# Designing a minibinder against the molybdopterin synthase sulfur carrier subunit

The target was the molybdopterin synthase sulfur carrier subunit from Pseudomonadota.

Target sequence: MLQVDLSFDLQHFSHGLESLQIEAATVRELLEKLDIRFPGLSAKIQKDMAVTINGVIYEDALLEPIEDGSEIYFIPKISGG

Starting binder: NKYKPPGSKKERIKFLKNLSKAKNPEEIKEVFEEYLSQITDEEDKKEVIELYEKIKPAFEKSANQ

Predicted structure:
């Protein structure tokens, strides 16, 4: 079980919801479940956001595994990468 | 394609959590100032400052969307 905190930019897709609980074993599964709940959220994240997992920033995270209780955050993609 | 910022795991997680919640350039600056205050190694501080310069335009672009 993961607590997923949505950045301010993403809260337009969640209609103001700041966080939710999701079970996912990979970033791809996480984004699929987010998109089921909030259509368009996965595309926004893949286009504009980097995913951070437990203090590490990933530019292309889709296949990354996620352990239960992981700290997951979204930040804008970083130029120069 | 991954990047691990300087500091302990706890320091990095706190930094990234706060960065993800920043809504404007002033809050971004405050998050970086707090993060920098935890860093003692000068090369690590330089790396953090370089990260700030890369992230600052990305947040400005996102805020204009």
């Amino acid at each position: 079980m993961l607590q997923v905190d949505l950045s301010f930019d993403l809260q337009h897709f969640s209609h103001g919801l700041e966080s939710l609980q999701i079970e996912a074993a990979t970033v791809r599964e996480l984004l699929e479940k987010l998109d089921i709940r909030f259509p368009g959220l996965s595309a926004k994240i893949q286009k504009d956001m980097a995913v951070t997992i437990n203090g590490v920033i990933y530019e292309d995270a889709l296949l990354e595994p996620i352990e239960d209780g992981s700290e997951i955050y979204f930040i804008p993609k970083i130029s120069g990468g | 394609n991954k990047y691990k910022p300087p500091g302990s795991k706890k320091e990095r997680i706190k930094f990234l959590k706060n960065l993800s919640k920043a809504k404007n350039p002033e809050e971004i600056k405050e998050v970086f100032e707090e993060y920098l205050s935890q860093i003692t190694d000068e090369e690590d501080k330089k790396e953090v400052i370089e990260l700030y310069e890369k992230i600052k335009p990305a947040f400005e672009k996102s805020a204009n969307q």

All structures and binding effects were predicted by computer, and none was measured.

## Round 1: S62I

S62I, in the binder's third helix, was predicted to be helpful and gave a new lead. Ser62 had hydrogen-bonded to the target's Asp9 and rested against its Pro76. Isoleucine gave up that bond but packed against both residues and reached target Asp48, while binder Gln65 gained a hydrogen bond to target Lys44. Covering more surface here seemed to be worth more than the hydroxyl's bond.

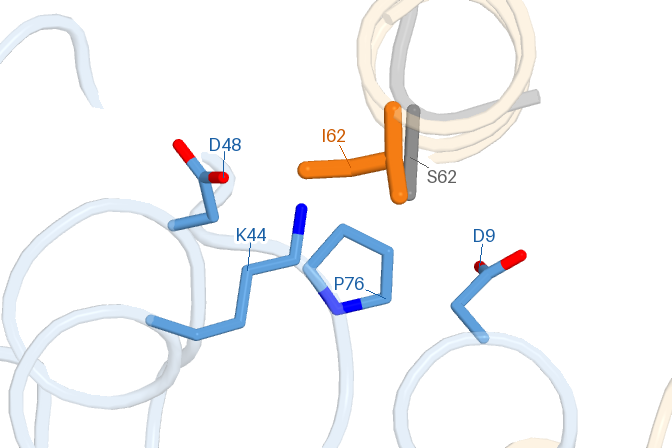
S62I, with the old side chain in gray, the new one in orange, and target Asp9, Lys44, Asp48 and Pro76 in blue. Here and below, any dashes link polar atoms that lie close in one sampled model; the discussion ignores those that don't recur across predictions.

## Round 2: L16K

With L16K, in the first helix, computed binding went down sharply, and the current lead stayed. Leu16 had lain across the target's Thr52, Gly55 and Ile57. The lysine variant could not be placed reliably on the target, so its contacts were unknown. A likely difficulty was burying a charge against an uncharged patch.

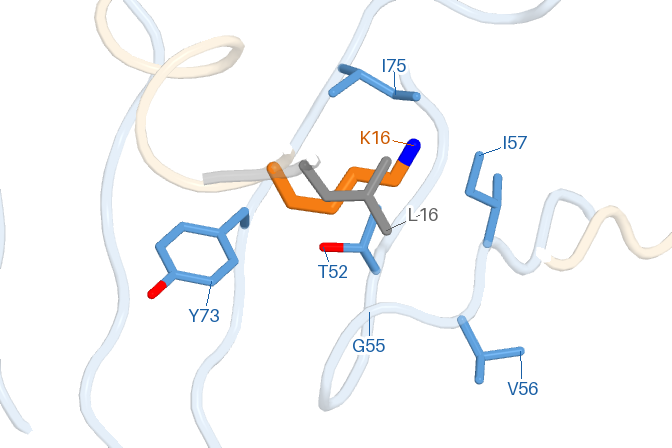
L16K beside target Thr52, Gly55, Ile57 and their neighbours.

## Round 3: K17R

K17R, one residue along, left computed binding about level and was not kept. Arginine leaned on the target's Tyr73 as lysine had. Both have a long, positively charged side chain that can lie against an aromatic ring, and either apparently served.

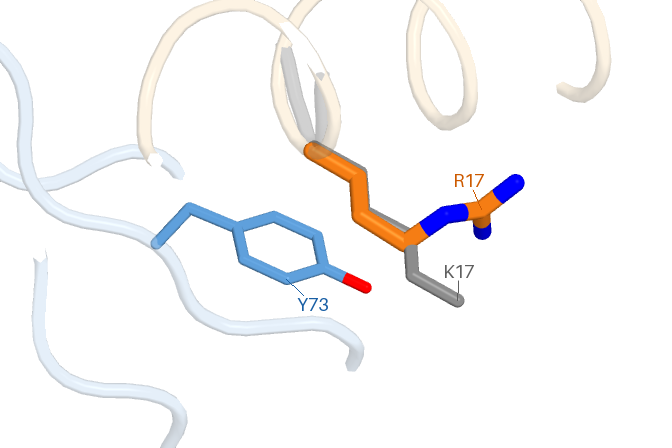
K17R next to target Tyr73.

## Round 4: L16T

L16T was predicted to be very harmful, so leucine remained. Threonine still touched the target's Thr52, Gly55 and Ile57, but contacts disappeared elsewhere. Binder Pro5 left target Ile57, binder Arg12 lost its hydrogen bond to the backbone of target Gly55, and binder Ile62 left target Asp48. The shorter, more polar side chain may have altered how this version of the binder sat on the target.

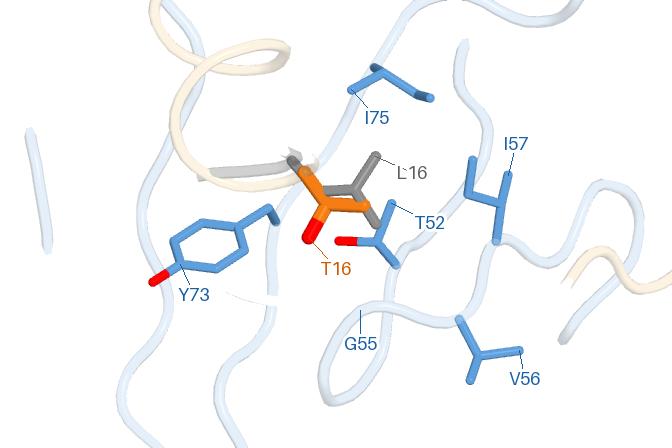
L16T with target Thr52, Gly55, Ile57 and nearby residues.

## Round 5: K23R

K23R, in the loop after the first helix, was predicted to be harmless but brought no gain over the current lead, which stood. Lysine and arginine both rested on the target's Phe8, so the swap preserved the contact as well as the charge.

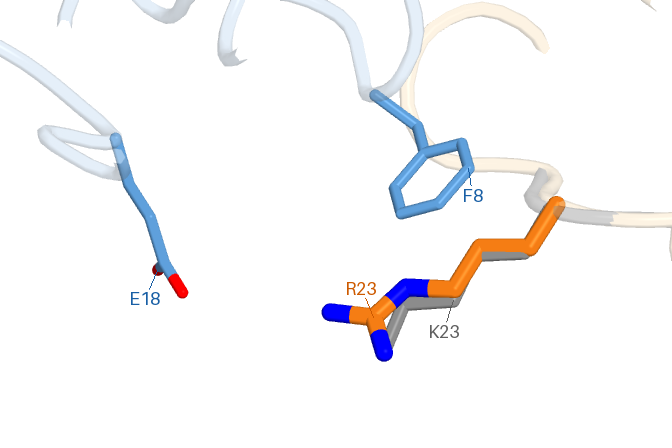
K23R with target Phe8 and Glu18.

## Round 6: S20N

Changing the first helix by S20N sent computed binding up, and this design became the current lead. Ser20 had simply packed against the target's Tyr73. Asparagine kept that contact, added target Ser7, and hydrogen-bonded to the backbone of target Asp5 and Phe74. Its amide reaches farther than a serine hydroxyl and can both donate and accept, which probably let it bridge these two target strands.

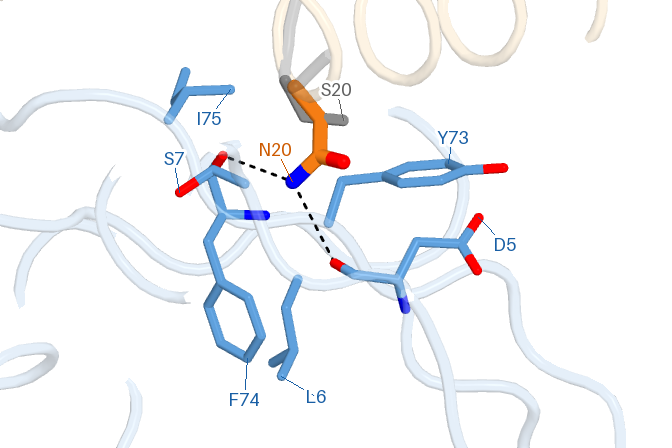
S20N among target Asp5, Ser7, Tyr73 and Phe74.

## Round 7: Y3F, P5L, N20S and I62S

Y3F and P5L in the binder's N-terminal loop, combined with the reversions N20S and I62S, drove computed binding far down, and none was kept. The loop held its contacts: Phe3 retained the backbone hydrogen bond and packing with target Ile57 and added target Ile78, while Leu5 met Ile57 as proline had.

The visible losses were in the helices. Binder Ser20 lacked asparagine's bonds to the target backbone, Ser62 only grazed target Asp9, and Gln65 let go of target Lys44. Undoing the earlier gains plausibly explained much of the drop, though the loop changes could not be judged separately.

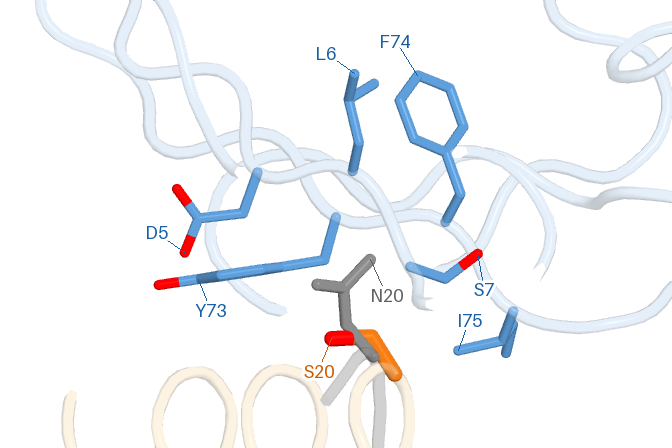
N20S among target Asp5, Ser7, Tyr73 and Phe74.

## Round 8: K23R

K23R, now alongside binder Asn20, again made no real difference to computed binding and was set aside. Arginine took over lysine's contact with target Phe8. Binder Leu16 also picked up target Ile75, with no evident benefit.

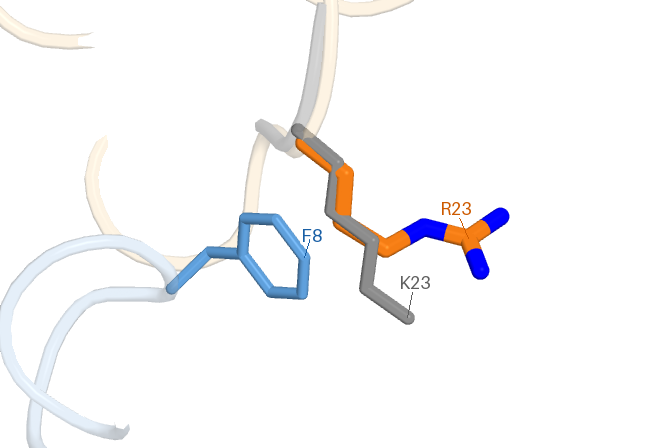
K23R beside target Phe8.

## Round 9: N1S, K17R, A58N and N64A

Together, N1S, K17R, A58N and N64A were predicted to be helpful, and all four passed into the current lead. Binder Ser1 kept the backbone hydrogen bond to target Glu59, Arg17 stayed on target Tyr73, and binder position 64 had no lasting contact before or after.

The clearest difference lay in the third helix. Ala58 had only brushed the target's Pro76 and Lys77, whereas Asn58 hydrogen-bonded to the backbone of target Lys77 and Ser79. Binder Tyr3 also gained target Ile78, and binder Ile55 gained target Pro76. An amide securing the target's C-terminal tail was an attractive explanation, but A58N was never tried alone.

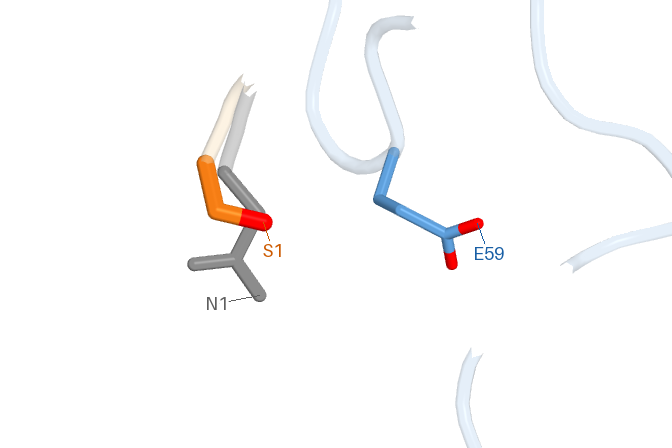
N1S next to target Glu59.

## Round 10: L19V

L19V, in the first helix, brought computed binding down and was dropped. Valine still touched the target's Ile75, as leucine had. However, binder Tyr3 lost target Ile78, and binder Ile62 lost target Asp48 and Pro76. New packing of binder Lys9 on target Asn54 and binder Asn58 on target Pro76 did not compensate. Perhaps the shorter side chain could reach Ile75 only if the binder shifted.

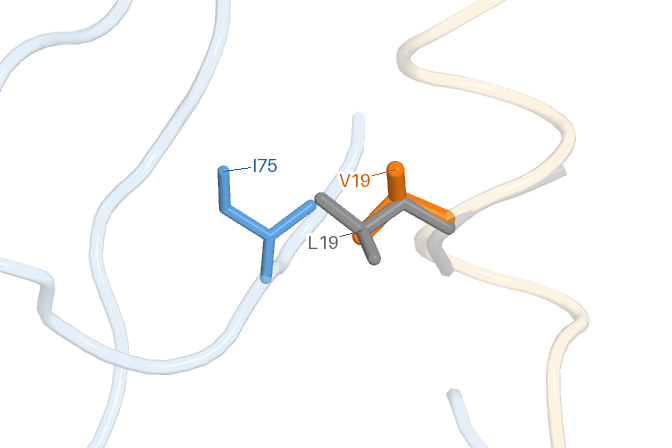
L19V beside target Ile75.

## Round 11: K23R

On the updated lead, K23R was once more predicted to be harmless, and lysine was retained. The contact with target Phe8 persisted and nothing else changed, suggesting that the ring had little preference between these side chains.

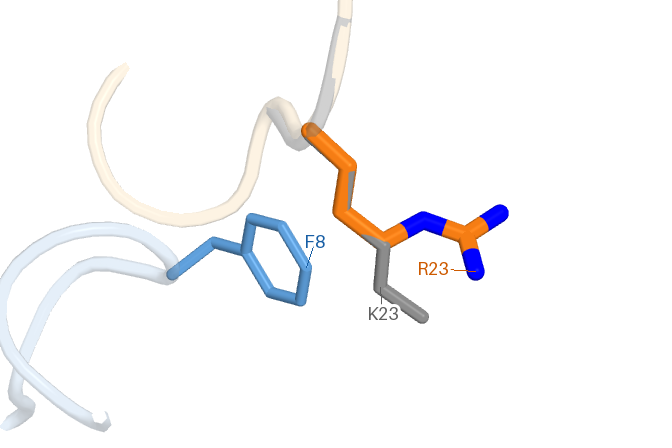
K23R and target Phe8.

## Round 12: K4R, P5F, K23H and A63S

The set K4R, P5F, K23H and A63S was predicted to be strongly harmful and was discarded. Locally, contacts grew. Binder Arg4 packed against target Val56, where lysine had only skimmed target Gly55. Phe5 kept target Ile57 and added target Ile75 and a backbone hydrogen bond to Gly55. His23 stayed on target Phe8, and Ser63, like alanine, scarcely met target Asp9. Binder Arg12 and Arg17 formed salt bridges with target Glu71 and Asp5, respectively, and binder Leu16 reached target Tyr73.

Against that, the binder lost the hydrogen bonds from its Ser1 to target Glu59 and from its Arg12 to target Gly55, along with the packing of its Ile13 on target Asn54. Replacing a rigid proline with a bulky ring may have displaced the loop, although no single change could be blamed.

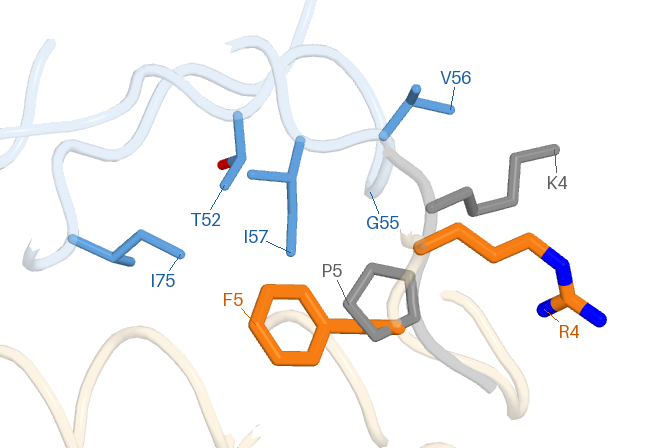
P5F and K4R near target Gly55, Val56, Ile57 and Ile75, with the old binder laid onto the new pose.

## Round 13: L16T

When L16T was repeated, computed binding held roughly steady, and the current lead kept leucine. Threonine touched target Thr52 and Gly55 but no longer Ile57. Binder Tyr3 also lost its packing on Ile57, binder Arg12 lost its bond to Gly55, and binder Lys9 gained target Asn54.

This was the change that had cost so much in round 4. The Arg12 bond vanished both times, so its loss alone could not explain that earlier drop. Possibly the contacts acquired in rounds 6 and 9 had made the binder less dependent on Leu16.

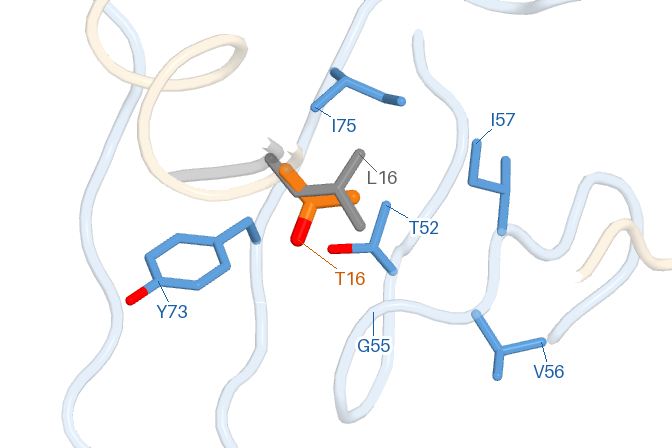
L16T near target Thr52, Gly55, Ile57 and surrounding residues.

## Round 14: S1L, P5Y, K9D and N20F

After S1L, P5Y, K9D and N20F, computed binding went down steeply, leaving the current lead in place. Binder Leu1 kept the backbone bond to target Glu59, and Tyr5 stayed on target Ile57. Binder Asp9 made no stable contact, where lysine had grazed target Asn54.

Phe20 spread over the target's Asp5, Leu6, Ser7 and Tyr73, but its ring could not replace asparagine's hydrogen bonds. That loss was a plausible cause, though the other changes may have contributed. Binder Tyr3 gained packing on target Glu59 and binder Arg17 a salt bridge with target Glu71, without rescuing the design.

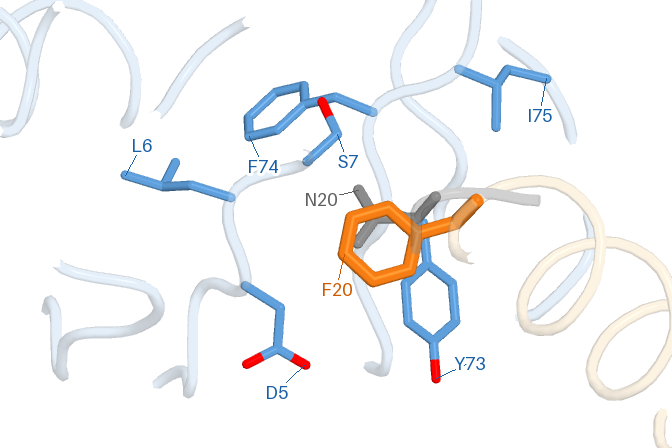
N20F among target Asp5, Leu6, Ser7, Tyr73 and Phe74.

## Round 15: E30K

E30K, in the second helix, was predicted to be harmless and was not adopted. Neither glutamate nor lysine made steady contact with the target, which probably explained why reversing the charge mattered so little. The only new contact was between binder Lys9 and target Asn54.

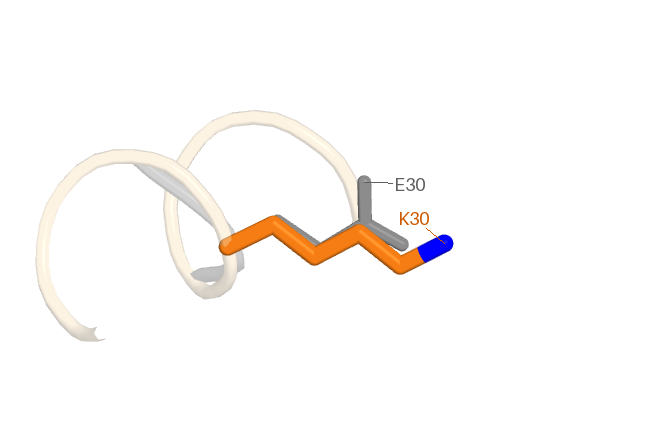
E30K, with no target residue close enough to be drawn.

## Round 16: P5I, R12Y, K54A and I62L

Combining P5I, R12Y, K54A and I62L was predicted to be very harmful, and the set was rejected. Binder Ile5 kept target Ile57 and added packing and a backbone bond with target Gly55. Tyr12 hydrogen-bonded to the backbone of target Asn54, where arginine had bonded to Gly55. Binder Ala54 stayed on target Ile78 and gained a backbone bond to target Ser79, while Leu62 kept target Asp48 but lost target Asp9 and Pro76.

Elsewhere, binder Ser1, Lys9 and Leu16 gained interactions with target Glu59, Glu71 and Tyr73, respectively. Yet binder Ile13 came off target Asn54 and Glu71, and Leu16 came off target Thr52. The new polar contacts apparently did not repay the lost packing, though the individual changes could not be disentangled.

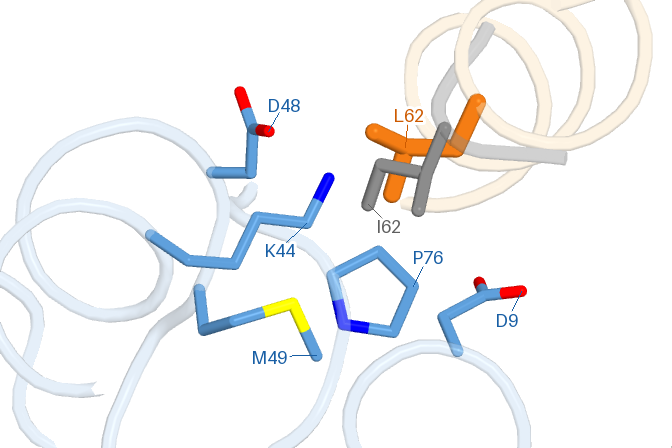
I62L with target Asp9, Lys44, Asp48, Met49 and Pro76.

## The resulting design

The best design was the one from round 9, carrying N1S, K17R, S20N, A58N, S62I and N64A. Its computed binding was far above that of the starting binder, and its interface was predicted with confidence.

Final binder: SKYKPPGSKKERIKFLRNLNKAKNPEEIKEVFEEYLSQITDEEDKKEVIELYEKIKPNFEKIAAQ

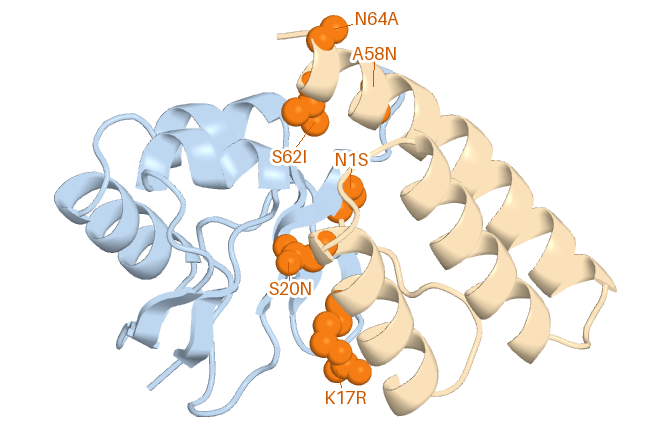
The whole final complex, with the target in pale blue, the binder in pale orange, and side chains that differ from the start as orange spheres.

## What this target wants from a binder

The predictions favored a binder that covered the target's strands with nonpolar side chains and hydrogen-bonded to its exposed backbone. In the first helix, that meant Ile13 on target Asn54 and Glu71, Leu16 on target Thr52, Gly55 and Ile57, and Leu19 on target Ile75. Around these, Arg12 bonded to target Gly55, and Asn20, predicted to be helpful on its own, bridged target Asp5 and Phe74. Lysine or arginine served equally at binder positions 17 and 23, against target Tyr73 and Phe8.

In the third helix, the predictions favored isoleucine over serine at position 62, against target Asp9, Asp48 and Pro76. Binder Ile55 and Phe59 packed on the target's Pro76, and Asn58 bonded to the tail beyond it, though that amide's benefit was seen only within a group. At the other end, the binder's N-terminal loop paired its backbone with target Ile57 and Glu59.

The predictions disfavored lysine at binder position 16 and valine at 19, and tolerated threonine at 16 only in the improved binder. Every set that replaced binder Pro5, Asn20 or Ile62 fared much worse, always with other changes present. Extra salt bridges were no guarantee of better computed binding when established packing or backbone hydrogen bonds were lost along the way.